# Mutating a minibinder against the chaperone NapD

The binder covered one face of a β-sheet in the chaperone NapD from Burkholderiales. This surface combined a patch of small and aliphatic side chains with two aromatic residues and a polar region around an acidic loop.

Target sequence: MTLPPTSGSSPPAELAPEIHIAGVLVHCRPAALARVERSVAALERAEPFQSSDDGKLVVVVESASSAGVVETIDAMRELPGVLDVSLVYQHAEPASSLEQEIDP

Starting minibinder, 85 residues: SEVKDFLKSAIKELIEKIKSSGKISDEEKERLLAKVKDIPFDDNIDYSDKEFKNIFADIADILAEEPEFTGIFLKLLKFAKEHMQ

The predicted pose of the binder on its target:
């Protein structure tokens, strides 16, 4: 069995000139905080950033699209121990802002 | 301390923004101000990373209710990135 003719190279990487960054607040019971932090950290686009001992967890979500932010928020709402997920802040930045890029 | 001064300023700015808002009712202002008052900020203690994190989360909780105040969240986030352990 031969492979069909290759379609050539890998698909070209789609350049996403923006990255969407969201600050998200997760409420959980204090006893569930460690479990919720681990579960959030396992999500591809989410990083636990700050937590309070009364069960509030600040999460930073980064995605190439606003849809990815929404998907990640929805995923957090389904995690065991999560009582509520609220979007606090969202904006888009040029993806180059994540590197020290010198613009003319 | 630098952390205490920052948190005090952020709480003061939040109070001013709530009081001056033209988008929320007086009843909502009173409720939000009561939540700010419940934040356990004490001028007499030295703030550690733990106290910062707790107060940041309390402020973020209030900000989640009123998106017009999101500039305060960005200030908190930038400060935390500089001082996070």
């Amino acid at each position: 069995m031969t492979l069909p003719p290759t379609s050539g190279s890998s698909p070209p990487a789609e350049l996403a000139p923006e990255i969407h960054i969201a600050g998200v607040l997760v409420h959980c019971r204090p006893a569930a905080l460690a479990r919720v932090e681990r579960s959030v950290a396992a999500l591809e686009r989410a990083e636990p950033f700050q937590s309070s001992d009364d069960g509030k967890l600040v999460v930073v979500v980064e995605s190439a699209s606003s849809a990815g932010v929404v998907e990640t928020i929805d995923a957090m709402r389904e995690l065991p121990g999560v009582l509520d997920v609220s979007l606090v802040y969202q904006h888009a930045e040029p993806a180059s802002s994540l590197e020290q890029e010198i613009d003319p | 301390s630098e952390v205490k001064d920052f948190l005090k300023s952020a709480i003061k700015e939040l109070i001013e923004k709530i009081k001056s808002s033209g988008k929320i009712s007086d009843e909502e202002k009173e409720r939000l101000l009561a939540k700010v008052k419940d934040i356990p900020f004490d001028d007499n203690i030295d703030y550690s990373d733990k106290e910062f994190k707790n107060i940041f989360a309390d402020i973020a909780d209030i900000l989640a209710e009123e998106p017009e105040f999101t500039g305060i969240f960005l200030k908190l986030l930038k400060f935390a990135k500089e001082h996070m352990q």

Binder helix 3 supplied the charged contacts: its K50 paired with target D53, while its D58 and D61 both paired with target K56. Helix 4 was the more hydrophobic partner, setting its F73 against target G23, V58, V88 and Y89, and its L77, A80 and K81 against target F49.

All structures here were computational predictions, and each outcome was calculated from the modelled interface rather than measured. Every design was made from and compared with the parent sequence, meaning the best one up to that point.

## Design 1: D58→Q and A60→L

Predicted affinity decreased sharply with D58→Q and A60→L, both in helix 3. Binder D58 had formed a salt bridge with target K56, despite lying near the like-charged target D54, and A60 had only grazed target L25, V58 and V88. The mutant could not be placed reliably on the target. Losing the charge or adding bulk may have been responsible, but the two were not separated.

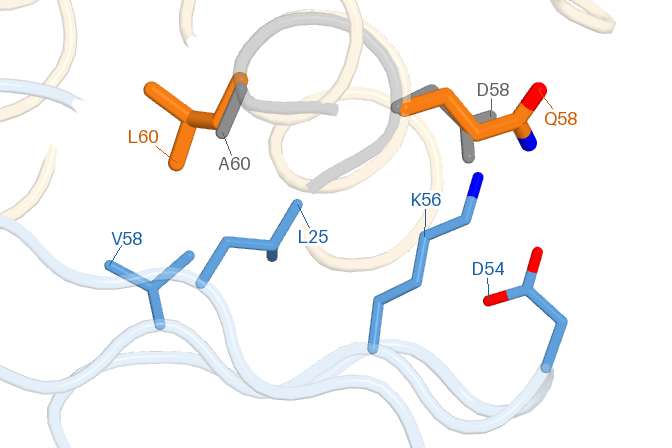
A60→L and D58→Q, overlaid on the parent's pose near target L25, D54, K56 and V58, with old side chains gray, new ones orange and target residues blue. Dashes in these pictures mark polar contacts in a single prediction; the text follows the consensus of the predictions, so the two can differ.

## Design 2: F52→K and A64→P

Together, F52→K and A64→P were expected to hurt binding. Both helix 3 residues had been marginal to the interface, F52 brushing target Q50 and A64 lying by target S86, L87 and V88. No dependable binding arrangement emerged for the mutant. Proline lacks the backbone hydrogen that a helix uses for hydrogen bonding, so local distortion was one possible cause.

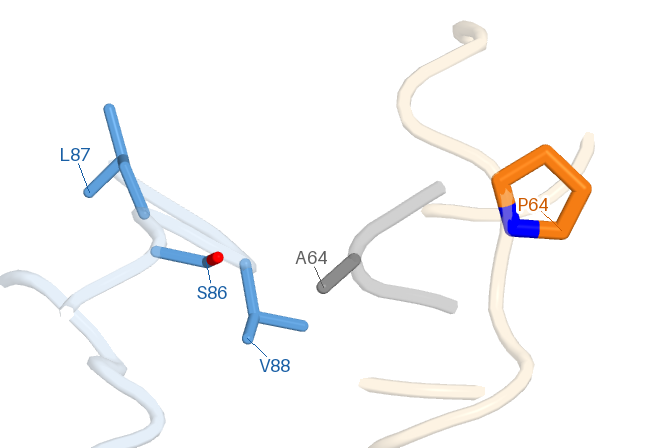
A64→P, overlaid on the parent's pose beside target S86, L87 and V88.

## Design 3: F73→W

The single mutation F73→W in helix 4 caused a large decrease in predicted affinity. The phenylalanine had rested on target G23, V58, V88 and Y89, whereas the tryptophan mutant's position on the target was uncertain. A glycine in a sheet leaves a hollow among its neighbors, and this one probably had room for a phenyl ring but not the larger indole.

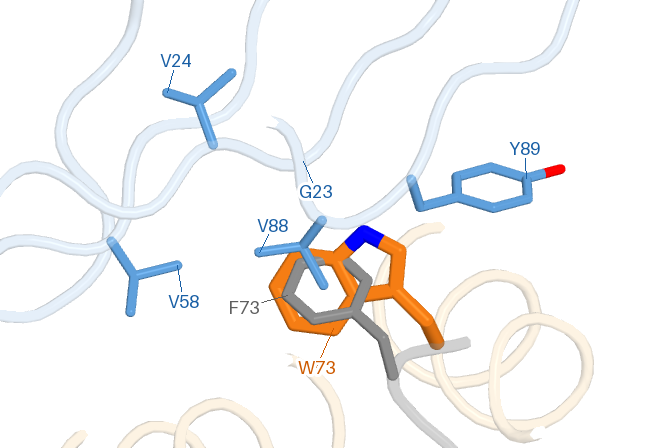
F73→W among target G23, V24, V58, V88 and Y89.

## Design 4: T70→S

With T70→S in helix 4, predicted affinity increased. Threonine and serine both lay against target Y89, so the contacts offered no clear explanation. Serine keeps the hydroxyl while dropping a methyl group, which may have eased the fit beside the ring. S70 was carried forward in the parent sequence.

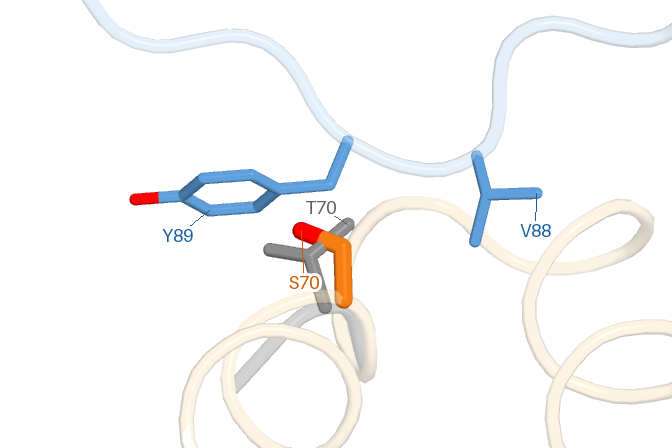
T70→S next to target V88 and Y89.

## Design 5: D58→N and L63→K

The helix 3 pair D58→N and L63→K was expected to hurt binding badly. Asparagine resembles aspartate in shape but lacks the charge that had paired with target K56, and lysine put a charge where L63 had lightly touched target V88. The modelled complex was too uncertain to show new contacts. This was a second large loss involving a neutral residue at binder position 58, again confounded by another mutation.

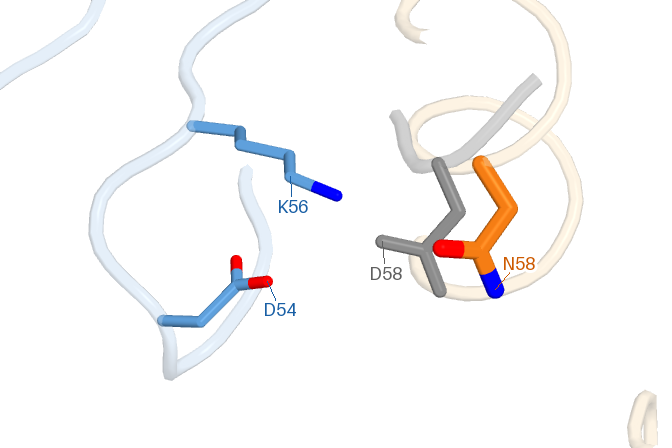
D58→N with target D54 and K56.

## Design 6: F52→V and A64→V

Combining F52→V with A64→V greatly decreased predicted affinity. In the parent's model, binder F52 leaned on target Q50, and the shorter valine kept no consistent contact. At binder position 64, valine pressed on target L25, S86 and V88, where alanine had only skimmed the last two. That added contact may have been crowding, or it may have been outweighed by the loss of the phenylalanine.

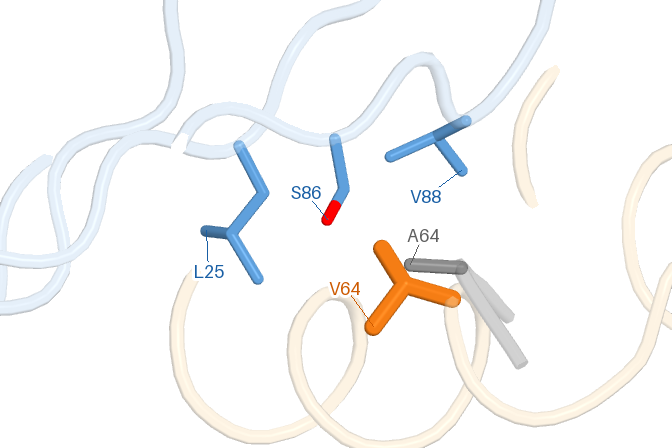
A64→V facing target L25, S86 and V88.

## Design 7: A57→V and L74→P

Predicted affinity increased sharply with A57→V in helix 3 and L74→P in helix 4. Binder A57 had packed only against target K56, but valine reached target Q50, S51, S52, K56 and V58. Proline kept the leucine's contact with target Y89. Elsewhere, binder A64 settled onto target L25, and binder M84 gained a backbone hydrogen bond to target Q50.

The simplest reading was that valine filled spare space over the strands, although a contribution from proline could not be excluded. Both mutations joined the parent sequence.

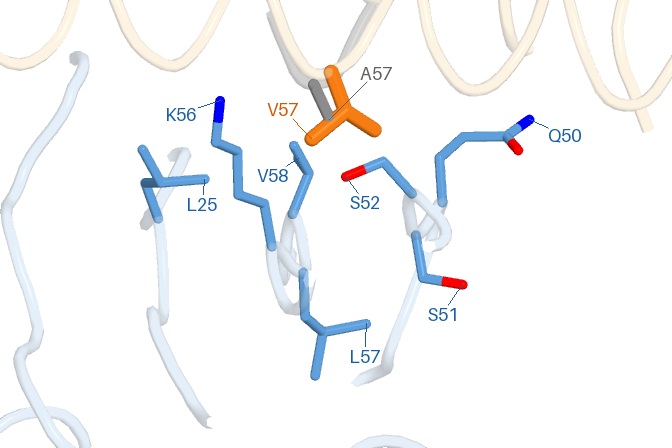
A57→V with nearby target residues, including Q50, S51, S52, K56 and V58.

## Design 8: E82→D

On its own, E82→D in helix 4 was expected to hurt binding considerably. Neither side chain held a lasting contact with the target, yet three interactions disappeared elsewhere: binder N54 against target S52, the salt bridge from binder D58 to target K56, and the hydrogen bond from binder M84 to target Q50. Aspartate favors helices less than glutamate does, so it may have unsettled the end of the helix and shifted how the binder sat.

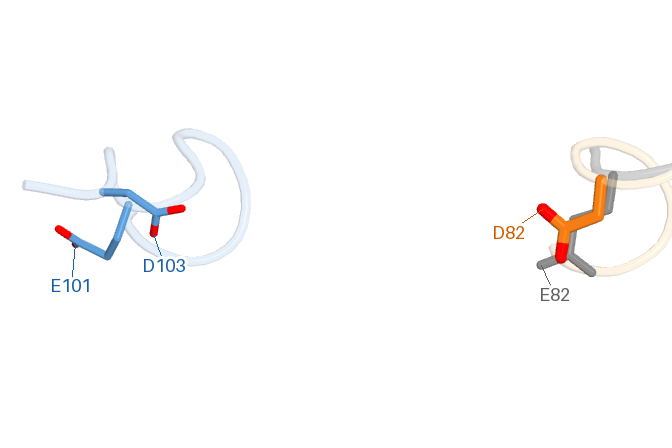
E82→D, shown with target E101 and D103.

## Design 9: D61→N and L77→N

A steep decrease in predicted affinity followed D61→N and L77→N. Binder N61 still lay against target L25 and K56, but without the aspartate's salt bridge to K56 or hydrogen bond to target H27. Binder N77 touched target F49 but no longer reached target V60. The binder also lost its D58 salt bridge, A64 packing and M84 hydrogen bond. Removing a paired charge and making a hydrophobic contact polar could each have been costly.

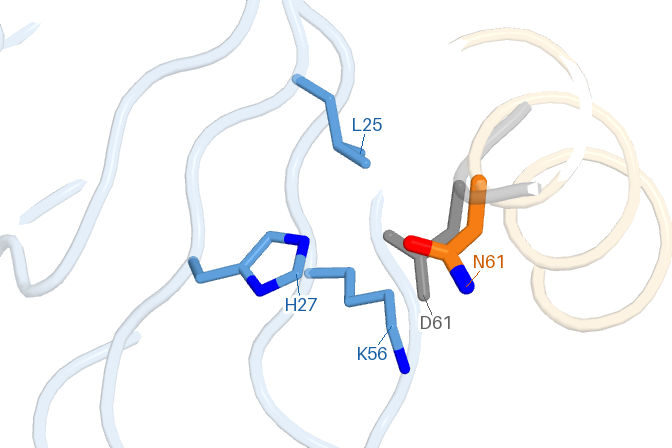
D61→N beside target L25, H27 and K56.

## Design 10: A60→I and I72→L

Together, A60→I and I72→L were expected to help binding. In helix 3, isoleucine packed against target V58 and V88, which alanine had hardly reached, although binder F56 lost its own contact with target V58. Position 72 in helix 4 made no regular contact before or after. An aliphatic side chain suits two valines, making I60 the likelier contributor, but it was not tested alone. The parent sequence took on both mutations.

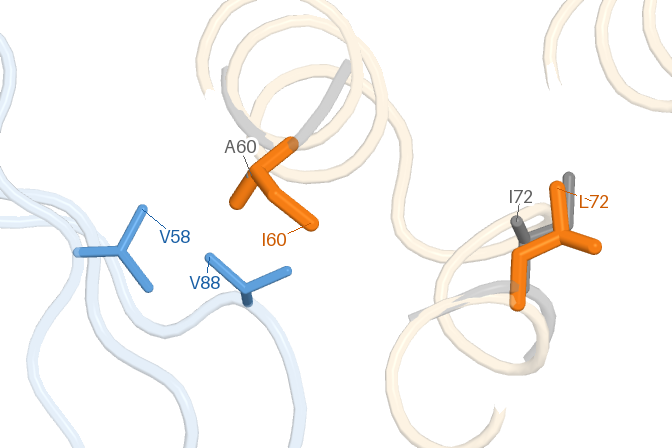
A60→I and I72→L, shown with target V58 and V88.

## Design 11: D61→E and P74→L

Predicted affinity decreased greatly when D61→E was paired with the reversion P74→L. Glutamate preserved the packing, the hydrogen bond to target H27 and the salt bridge to target K56. Leucine, however, only brushed target Y89, on which proline had rested. Binder A64 moved from target L25 to V88, and binder S70 packed more closely on target Y89. These shifts suggested a slightly different seating but did not readily explain so large a loss.

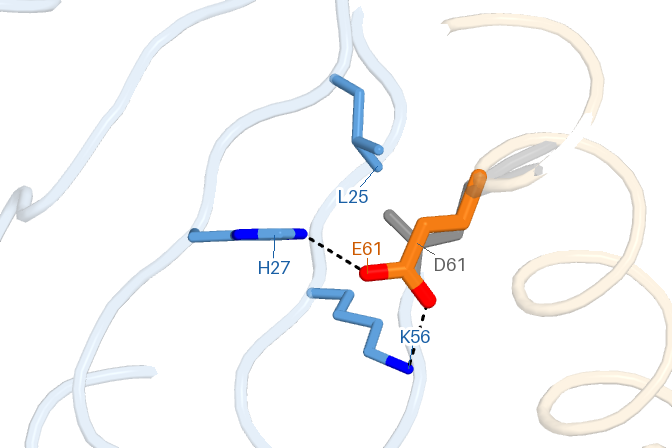
D61→E near target L25, H27 and K56.

## Design 12: D61→E and F73→Q

D61→E with F73→Q was expected to hurt binding severely. This time binder E61 kept the salt bridge to target K56 but lost the hydrogen bond to target H27. Binder Q73 retained contact with target G23, V88 and Y89 and added a hydrogen bond to the Y89 backbone. Binder S70 gained packing on target Y89, while binder A64 and L77 lost target L25 and V60, respectively. A polar amide was probably a poor substitute for a ring on this hydrophobic patch, though E61 may have shared the blame.

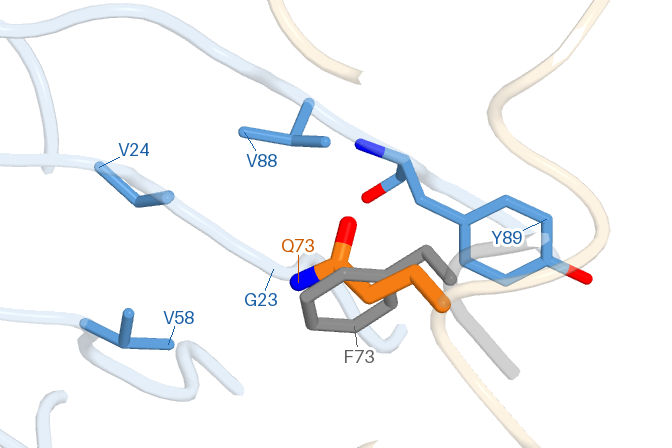
F73→Q among target G23, V24, V58, V88 and Y89.

## Design 13: A80→F

The helix 4 mutation A80→F decreased predicted affinity. Phenylalanine met target F49 just as alanine had, gaining no new partner. Meanwhile, binder N54 lost both hydrogen bonds to target D53, and binder M84 lost its bond to target Q50. The extra bulk may have nudged the binder away from the polar region.

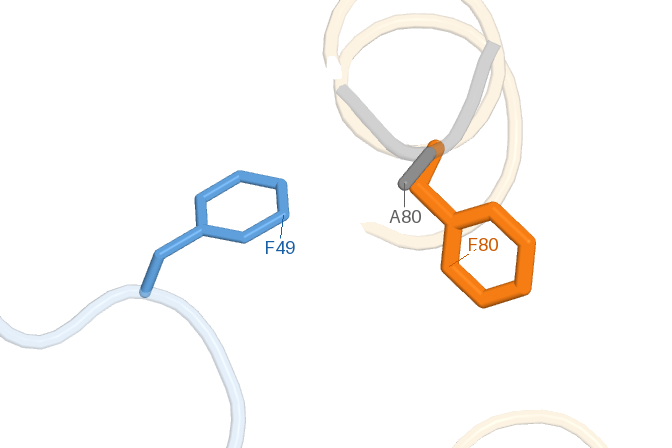
A80→F beside target F49.

## Design 14: A64→L and S70→K

With A64→L and S70→K, predicted affinity decreased by a wide margin. Leucine kept the alanine's contact with target L25 and added target S86 and V88. Lysine made only glancing contact around target V88 and Y89, much as serine had, and formed no salt bridge. As in design 6, a larger residue at binder position 64 may have propped the helix off the sheet, but the unpaired charge was another candidate.

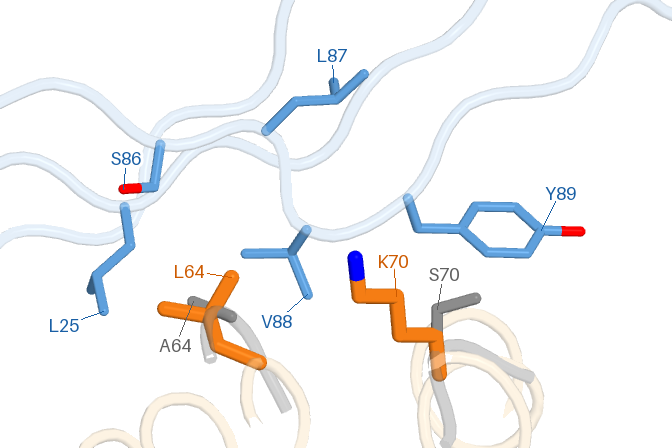
A64→L and S70→K with target L25, S86, L87, V88 and Y89.

## Design 15: A64→Y and P74→W

The two aromatic mutations A64→Y and P74→W were expected to hurt binding substantially. Tyrosine lay on target S86 and V88 in place of L25, and tryptophan touched target I21 as well as Y89. Binder S70 also gained packing on target Y89. The rings reached more of the target, but one or both were perhaps too bulky for a close fit.

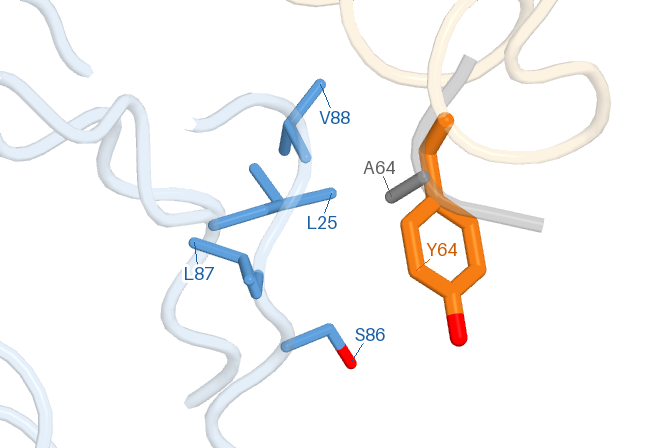
A64→Y near target L25, S86, L87 and V88.

## Design 16: M84→T

M84→T, in the binder's C-terminal loop, brought a large decrease in predicted affinity. Methionine had made a backbone hydrogen bond to target Q50, whereas threonine held no persistent contact, and binder A64 also came off target L25. The β-branched threonine may have favored a tail conformation unsuited to that bond.

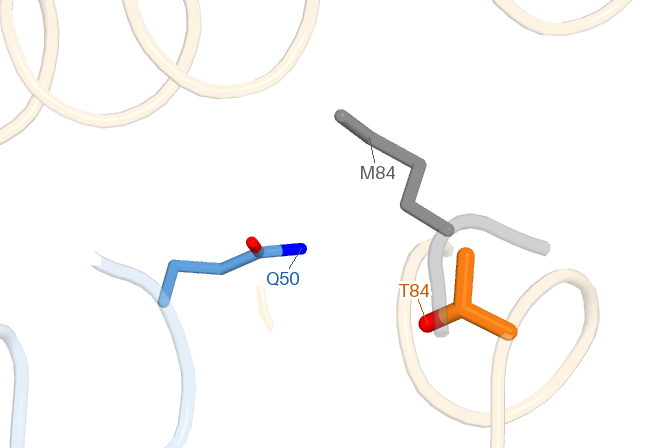
M84→T near target Q50, with the parent binder overlaid on the mutant's pose.

## The resulting binder and what NapD favored

Design 10 was the best overall, carrying A57→V, A60→I, T70→S, I72→L and L74→P. Its predicted affinity was far higher than that of the starting binder, and its interface was modelled with confidence.

Final sequence: SEVKDFLKSAIKELIEKIKSSGKISDEEKERLLAKVKDIPFDDNIDYSDKEFKNIFVDIIDILAEEPEFSGLFPKLLKFAKEHMQ

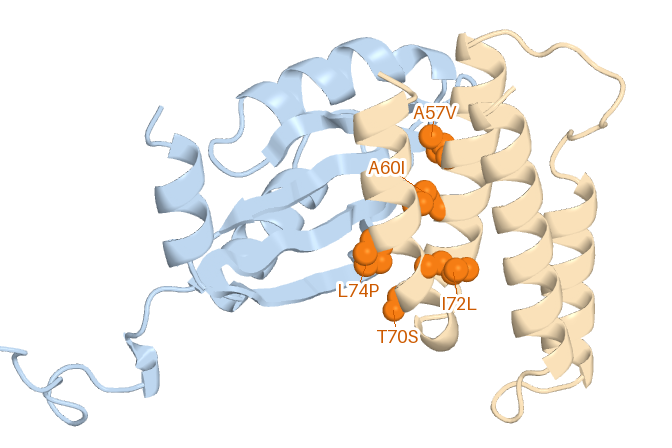
The whole final complex, with the target pale blue, the binder pale orange and the side chains that differ from the start as orange spheres.

The predictions favored medium-sized hydrophobic side chains over the sheet: binder V57 across target Q50 to S52, K56 and V58, and binder I60 on target V58 and V88, though each arrived with a second mutation. In helix 4, they favored phenylalanine at 73 over target G23, serine at 70 and proline at 74 near target Y89, and leucine at 77 with a small residue at 80 against target F49.

In the polar region, the best models kept complementary charges: binder K50 with target D53, and binder D58 and D61 with target K56. Hydrogen bonds from binder N54, D61 and M84 to target D53, H27 and Q50, respectively, completed the interface.

The predictions disfavored tryptophan at binder position 73 and phenylalanine at 80. They also went against every design that replaced binder D58, D61 or A64, or made position 73 or 77 polar, although that evidence came only from paired mutations. More contact alone did not ensure higher predicted affinity, and the binder's C-terminal end was sensitive even to the modest changes E82→D and M84→T.